# Shaping a minibinder for the loops of a viral superoxide dismutase

A lysine extends from a surface loop of the Cu-Zn superoxide dismutase of Paramecium bursaria Chlorella virus 1, offering a binder both a charged tip and a long nonpolar stem. An isoleucine sits next to it, and the rest of the site consists of glycine-rich loops and a short helical stretch. Every structure and effect on binding described here is computed by a prediction model, not measured in a laboratory.

Target sequence: MTKNTSSLNVTKPVSAIAVLEGPVKGTVRFVEESSKVKISVDISGLKPNRKHGFHVHEAGDLTDGCTSACAHFNPFGTAHGGPDSKIRHVGDLGNILADKNGKAKYSFYDSMIKLRGKCNIIGRAIVVHADTDDLGLGGNAESLKTGNAGKRIGCAVIGYAKENFC

Starting minibinder, 87 residues: NIKGLYKKTIDELIEMLRKSEDPLMSVFIIVALLQKFDNMSRKQLRAAKKVLEQVAERVKDDTSEAANMNKNMIKFFKELIEEKLAQ

Backbone model:
């Protein structure tokens, strides 16, 4: 077989996956659906009954744990916001909500992240934060950068999912 | 009192933006105005566009992070205004 196994089928929806393997563990799946990306979280080990900042960070580099993921993915150089804000980082996916058992298992959509082109998140990192993202409305300089979401409690590189190939 | 910005009227925010000499404060005011964008009248949109152009001129040679945010956010905001005024 001489076919290049790295080739994507560009006529099929691209799928991506991130696998969190620490105390905060599980998966985040991204699937192209028309003009949006469907995001499916299945994560455990979160602080129960709390919202947790949830962002794509620019670097898929976990050599220093979640710190080496650097800042939010922000190719347009704007202030931090929520997913529904007119001004946001591309990586600003808002918050995920943990249930009473510290689990988040549900899906939602985002229209700014992509799995190809300039806003492509593949090769970057998904990061889950300890605290609630104030969506850029916290009233201090940190709100414009991180939403005051606090410590990075889980992270994973976003890679192509197996469904693209096998 | 930056949290108080979200309680200001559109006209108050435009005037505050016109007077602002701090690039970081300008970023906060622009964010607050964008929260109210769908409620801005055509007169307010034109006034805001003029003030945004004044802010962009003030920071054109400033390489700070806040000044660069201003430049990028003003470009975006002016495009939104132009689209709405064309309707």

The lysine and isoleucine are the target's K86 and I87. From the binder's second helix, L34 and F37 rest against K86 and D38 forms a salt bridge with it, while V27 and F28 meet target L144. The binder's fourth helix lies across target G77, T78, A79 and I87, and its N-terminal loop follows target L137, G138 and G139.

## Round 1

The replacements are F to T at position 28, D to R at position 38 and M to F at position 73. Predicted affinity falls steeply, and the starting design stays.

The variant cannot be placed reliably on the target, so only the old contacts offer clues. Binder F28 covers target G139, N140 and L144, probably more than threonine can span. Arginine at 38 puts a positive charge where aspartate paired with target K86, and a rigid ring at 73 may fit target T78, A79 and I87 less well than flexible methionine. Any of these could be responsible.

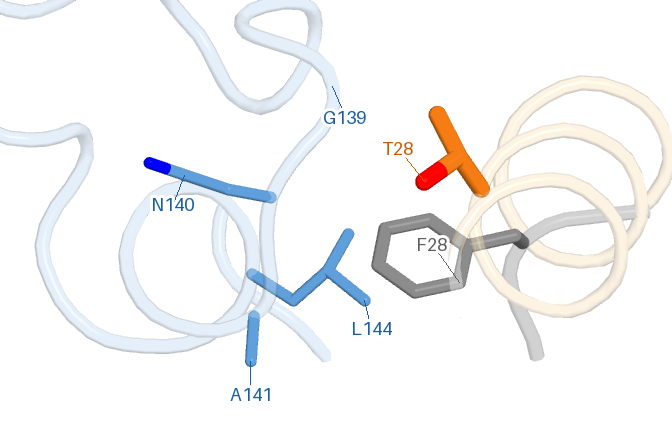
F to T at position 28 near target G139, N140 and L144, with the old side chain gray, the new one orange and target residues blue. Here and below, any dashes link polar atoms that lie close in one sampled model; the text goes by what most predictions agree on, which may be fewer bonds.

## Round 2

With I to T at position 2 and F to D at position 76, predicted affinity falls far below that of the starting design.

In the binder's N-terminal loop, threonine still meets target G139, as isoleucine did. In the fourth helix, however, the ring that lay against target K86 and I87 becomes an aspartate that only grazes T78 and I87. A short, charged side chain is plausibly a poor neighbour for nonpolar I87, although neither replacement is tested alone.

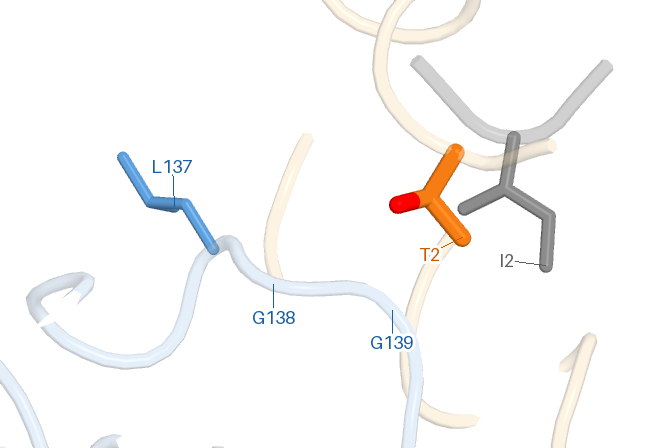
I to T at position 2 beside target L137, G138 and G139, with the old binder overlaid on the new pose.

## Round 3

This round combines Y to I at position 6, L to W at position 34 and M to W at position 73. The result is a large fall in predicted affinity, and none is kept.

No dependable bound arrangement emerges. Beforehand, binder Y6 touches target L137, while L34 and M73 both press on target I87. Two bulky tryptophans may overcrowd that shared surface.

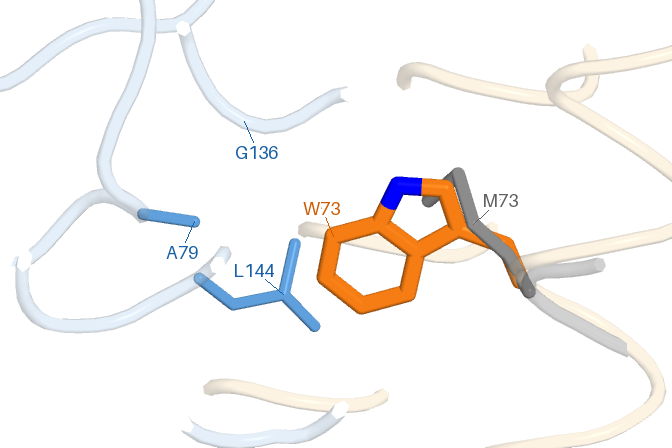
M to W at position 73 with target A79, G136 and L144, the old binder superimposed on the new pose.

## Round 4

Next come L to Y at position 34, Q to N at position 35 and L to Q at position 80. Predicted affinity falls sharply, leaving the start as the best design so far.

Tyrosine keeps leucine's contacts with target K86 and I87, but the shorter N35 loses target L137, and Q80 gives up a faint touch on K86. Binder F37 also leaves K86, and other contacts shift across the interface. The binder may be resettling around the larger ring, though the three effects cannot be separated.

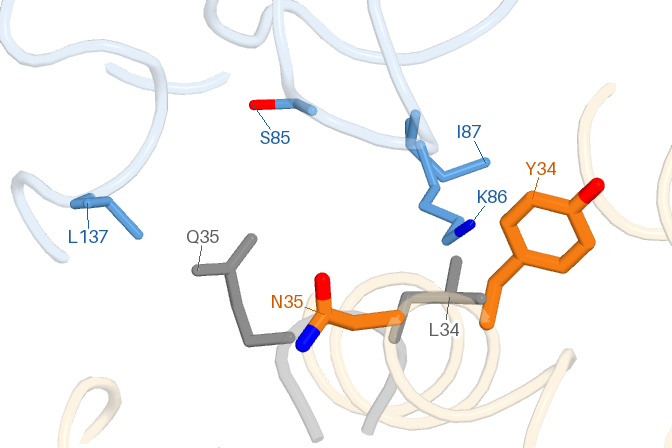
L to Y at position 34 and Q to N at position 35, with target K86, I87 and L137.

## Round 5

The replacements are Q to V at position 35 and F to V at position 76. Predicted affinity rises, and this becomes the best design so far.

Binder V35 only brushes target L137, where glutamine made fuller contact. V76 keeps the ring's contact with target I87 but not K86, and binder M69 now also reaches target T78. Smaller nonpolar residues might let the helices seat more comfortably, but the contacts do not clearly explain the gain.

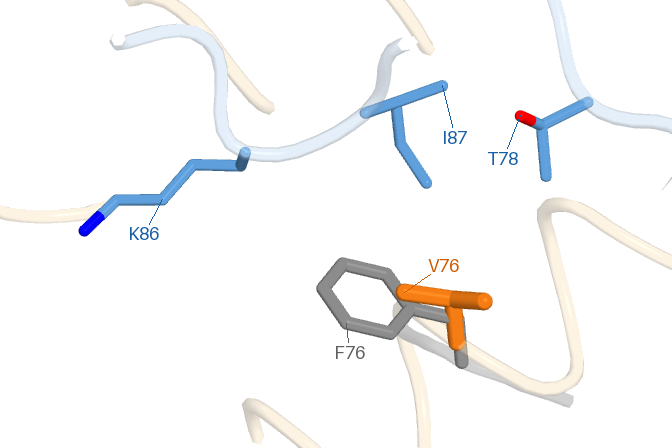
F to V at position 76 beside target T78, K86 and I87.

## Round 6

On the design carrying both valines, Y to L at position 6 is paired with R to K at position 18. Predicted affinity falls, so both are dropped.

In the best design so far, binder Y6 lies against target L137 and hydrogen bonds to its backbone. Leucine has no hydroxyl and makes no lasting contact. The salt bridge from binder E65 to target K145 also disappears. Position 18, in the first helix, is off the interface either way, making the tyrosine's loss the likelier cause.

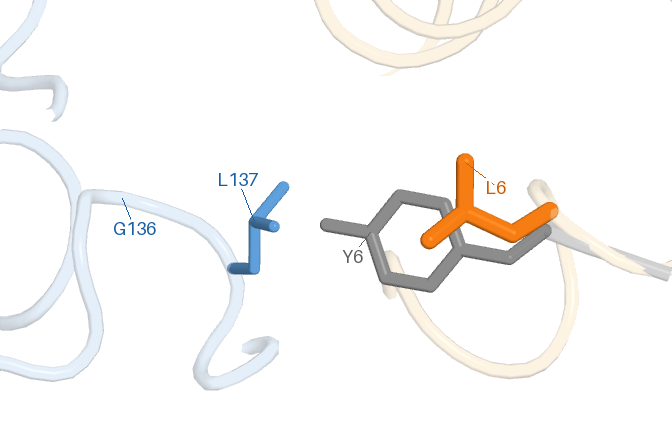
Y to L at position 6 near target G136 and L137.

## Round 7

Here the replacements are F to D at position 37, M to L at position 69 and M to T at position 73. Predicted affinity falls slightly, and the round 5 design stands.

Binder D37 trades ring packing on target K86 for a salt bridge, but the bridges from binder D38 and E65 are lost. The new aspartate seems to take over its neighbour's partner instead of adding to the grip. L69 preserves contact with target T78 and A79, whereas the short T73 loses both and retains only I87.

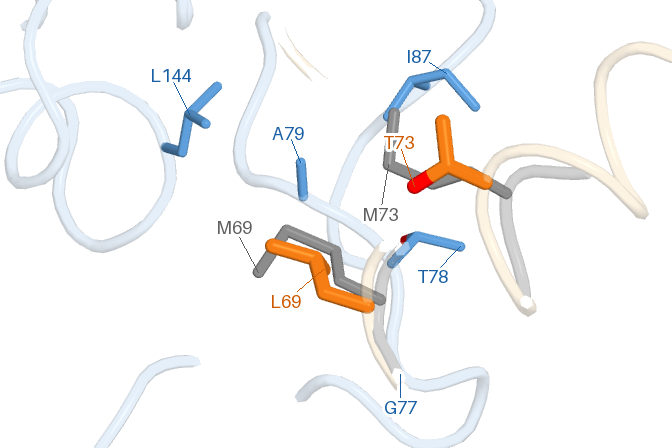
M to L at position 69 and M to T at position 73, with target T78, A79 and I87.

## Round 8

When Y to K at position 6 joins L to V at position 34, predicted affinity falls, and neither is carried forward.

Binder K6 reproduces neither the packing nor the hydrogen bond that tyrosine makes with target L137. V34 still reaches target K86 and I87, so the more visible damage is in the binder's loop, though a smaller residue at 34 may contribute.

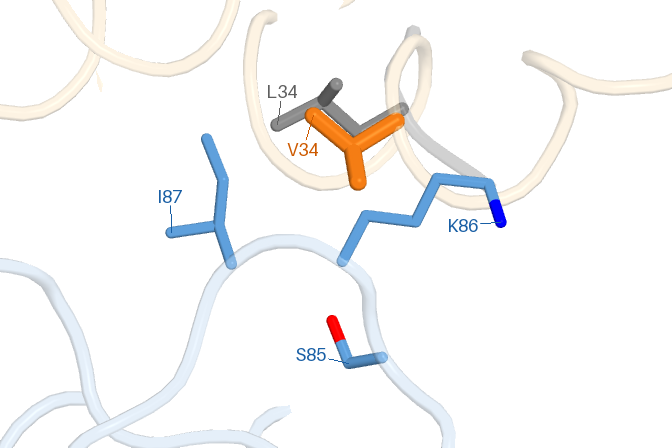
L to V at position 34 beside target S85, K86 and I87.

## Round 9

This round tries Y to L at position 6, L to I at position 24 and V to H at position 76. Predicted affinity falls far below that of the best design so far.

Position 6 again lets go of target L137, and position 24, in the second helix, loses its light touch on target A141 and L144. Binder H76 keeps contact with target I87 and adds a hydrogen bond to the backbone of K86. A new hydrogen bond evidently does not guarantee a net gain.

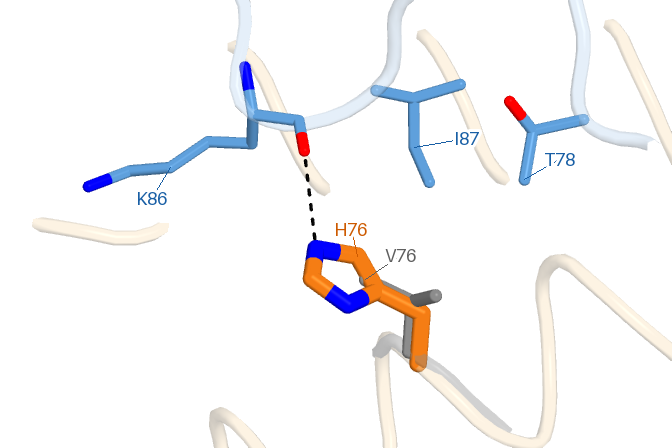
V to H at position 76 with target T78, K86 and I87.

## Round 10

The replacements are I to G at position 2, Y to L at position 6 and K to S at position 43. Predicted affinity rises slightly, and all three are carried forward.

Tyrosine's contacts with target L137 vanish as before. Binder G2, however, exchanges side-chain packing on target G139 for a hydrogen bond between the two backbones. Glycine's flexibility may allow a closer approach that offsets the missing tyrosine. Position 43, in the third helix, has no consistent target contact before or after.

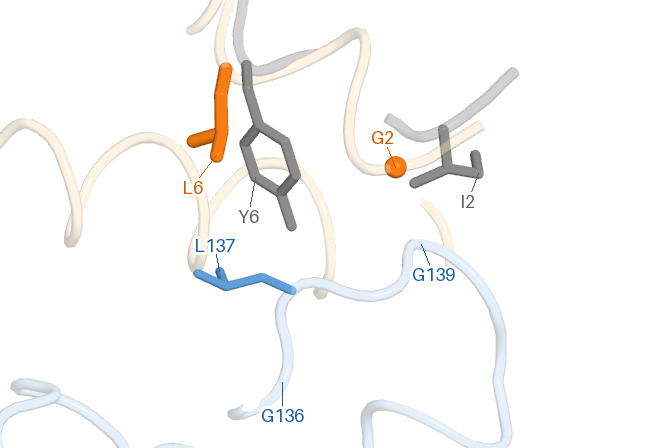
Y to L at position 6 and I to G at position 2, near target G136, L137 and G139.

## Round 11

M to W at position 73 comes with L to Q at position 80. Predicted affinity falls heavily, and the round 10 design stays.

The model finds no trustworthy placement. In the best design so far, binder M73 fits against target T78, A79 and I87, and binder L80 now leans on target K86. Tryptophan may be too bulky for the first role and glutamine too polar for the second.

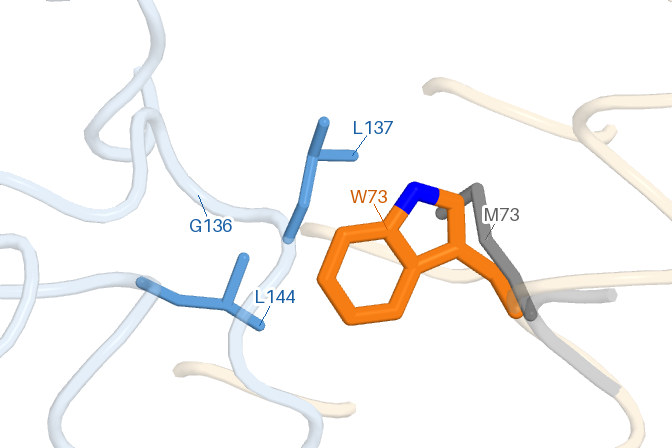
M to W at position 73 with target G136, L137 and L144, the old binder overlaid on the new pose.

## Round 12

With V to M at position 76 and L to W at position 80, predicted affinity is essentially unchanged, and the pair is not adopted.

Binder position 76 shifts from target I87 to T78 and the target's own F76, while W80 covers I87 as well as K86. Meanwhile, binder L34 and D38 lose their hold on K86. The gains and losses plausibly cancel.

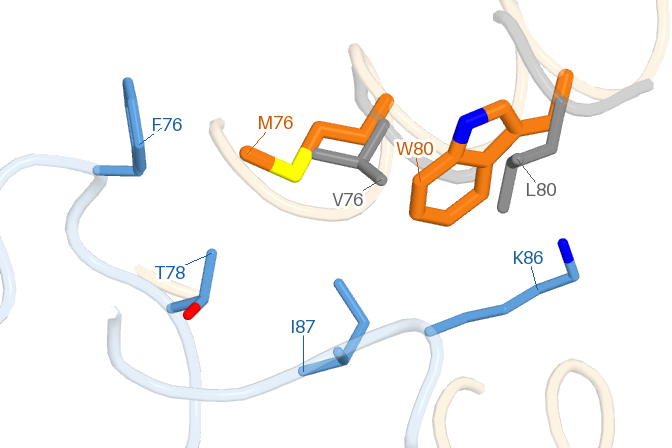
V to M at position 76 and L to W at position 80, with target F76, T78, K86 and I87.

## Round 13

The pair here is F to S at position 28 and L to W at position 34. Predicted affinity falls a long way, so both are discarded.

The bound position is too uncertain to read new contacts. Serine probably cannot replace the ring's broad cover of target G139, N140 and L144, and tryptophan may crowd target K86 and I87, where leucine fitted.

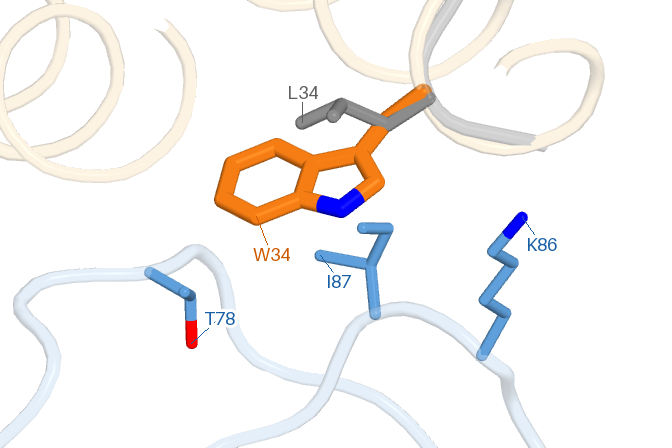
L to W at position 34 near target T78, K86 and I87, with the old binder superimposed on the new pose.

## Round 14

The replacements are K to R at position 8, A to G at position 66 and V to H at position 76. Predicted affinity rises, and all three are kept.

Neither position 8, in the binder's loop, nor 66, in its fourth helix, holds a target contact before or after. Where valine met only target I87, histidine's ring also reaches target F76 and T78. Binder L24 settles onto target L144, and binder L80 gains target I87. The same histidine packed differently in round 9, suggesting that its value depends on the accompanying residues.

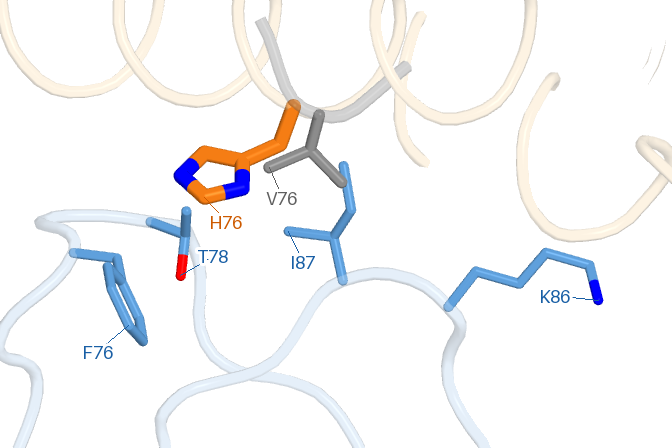
V to H at binder position 76 beside target F76, T78, K86 and I87.

## The resulting design

The round 14 design is the best overall, with predicted affinity far above the start. It carries G2, L6, R8, V35, S43, G66 and H76.

Final sequence: NGKGLLKRTIDELIEMLRKSEDPLMSVFIIVALLVKFDNMSRSQLRAAKKVLEQVAERVKDDTSEGANMNKNMIKHFKELIEEKLAQ

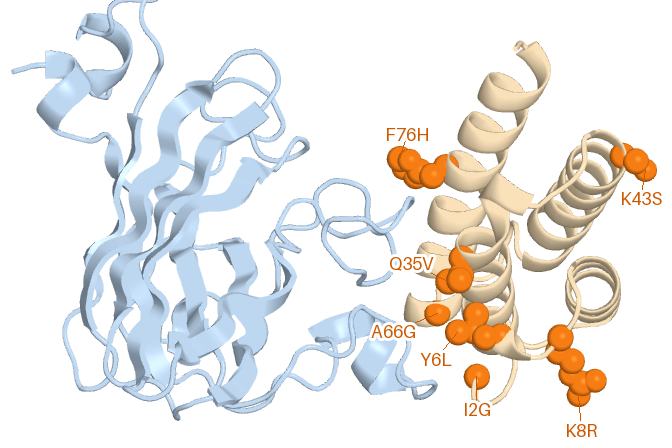
The final complex, with the target pale blue, the binder pale orange and side chains that differ from the start as orange spheres.

## What this target wants from a binder

The predictions favor mostly nonpolar cover around target K86 and I87, supplied by binder L34, F37 and L80, with an acidic D38 to meet the lysine's charge. They also favor a broad ring at binder position 28, joined by L24 and V27 at target L144, and a flexible methionine at 73 across target T78, A79 and I87. At binder position 76, valine or methionine can serve, and histidine spans the most surface in the best design. Polar links complete the modelled interface: binder G2 and N72 to the backbones of target G139 and G77, and binder E65 to target K145.

The predictions disfavor small polar residues at binder position 28, aromatic rings at 34 or 73, arginine at 38, aspartate at 76 and glutamine at 80. Removing Y6 accompanies lower predicted affinity except in the design that gains G2's backbone bond. Because every round changes several residues together, these preferences remain inferences, strongest where a pattern recurs.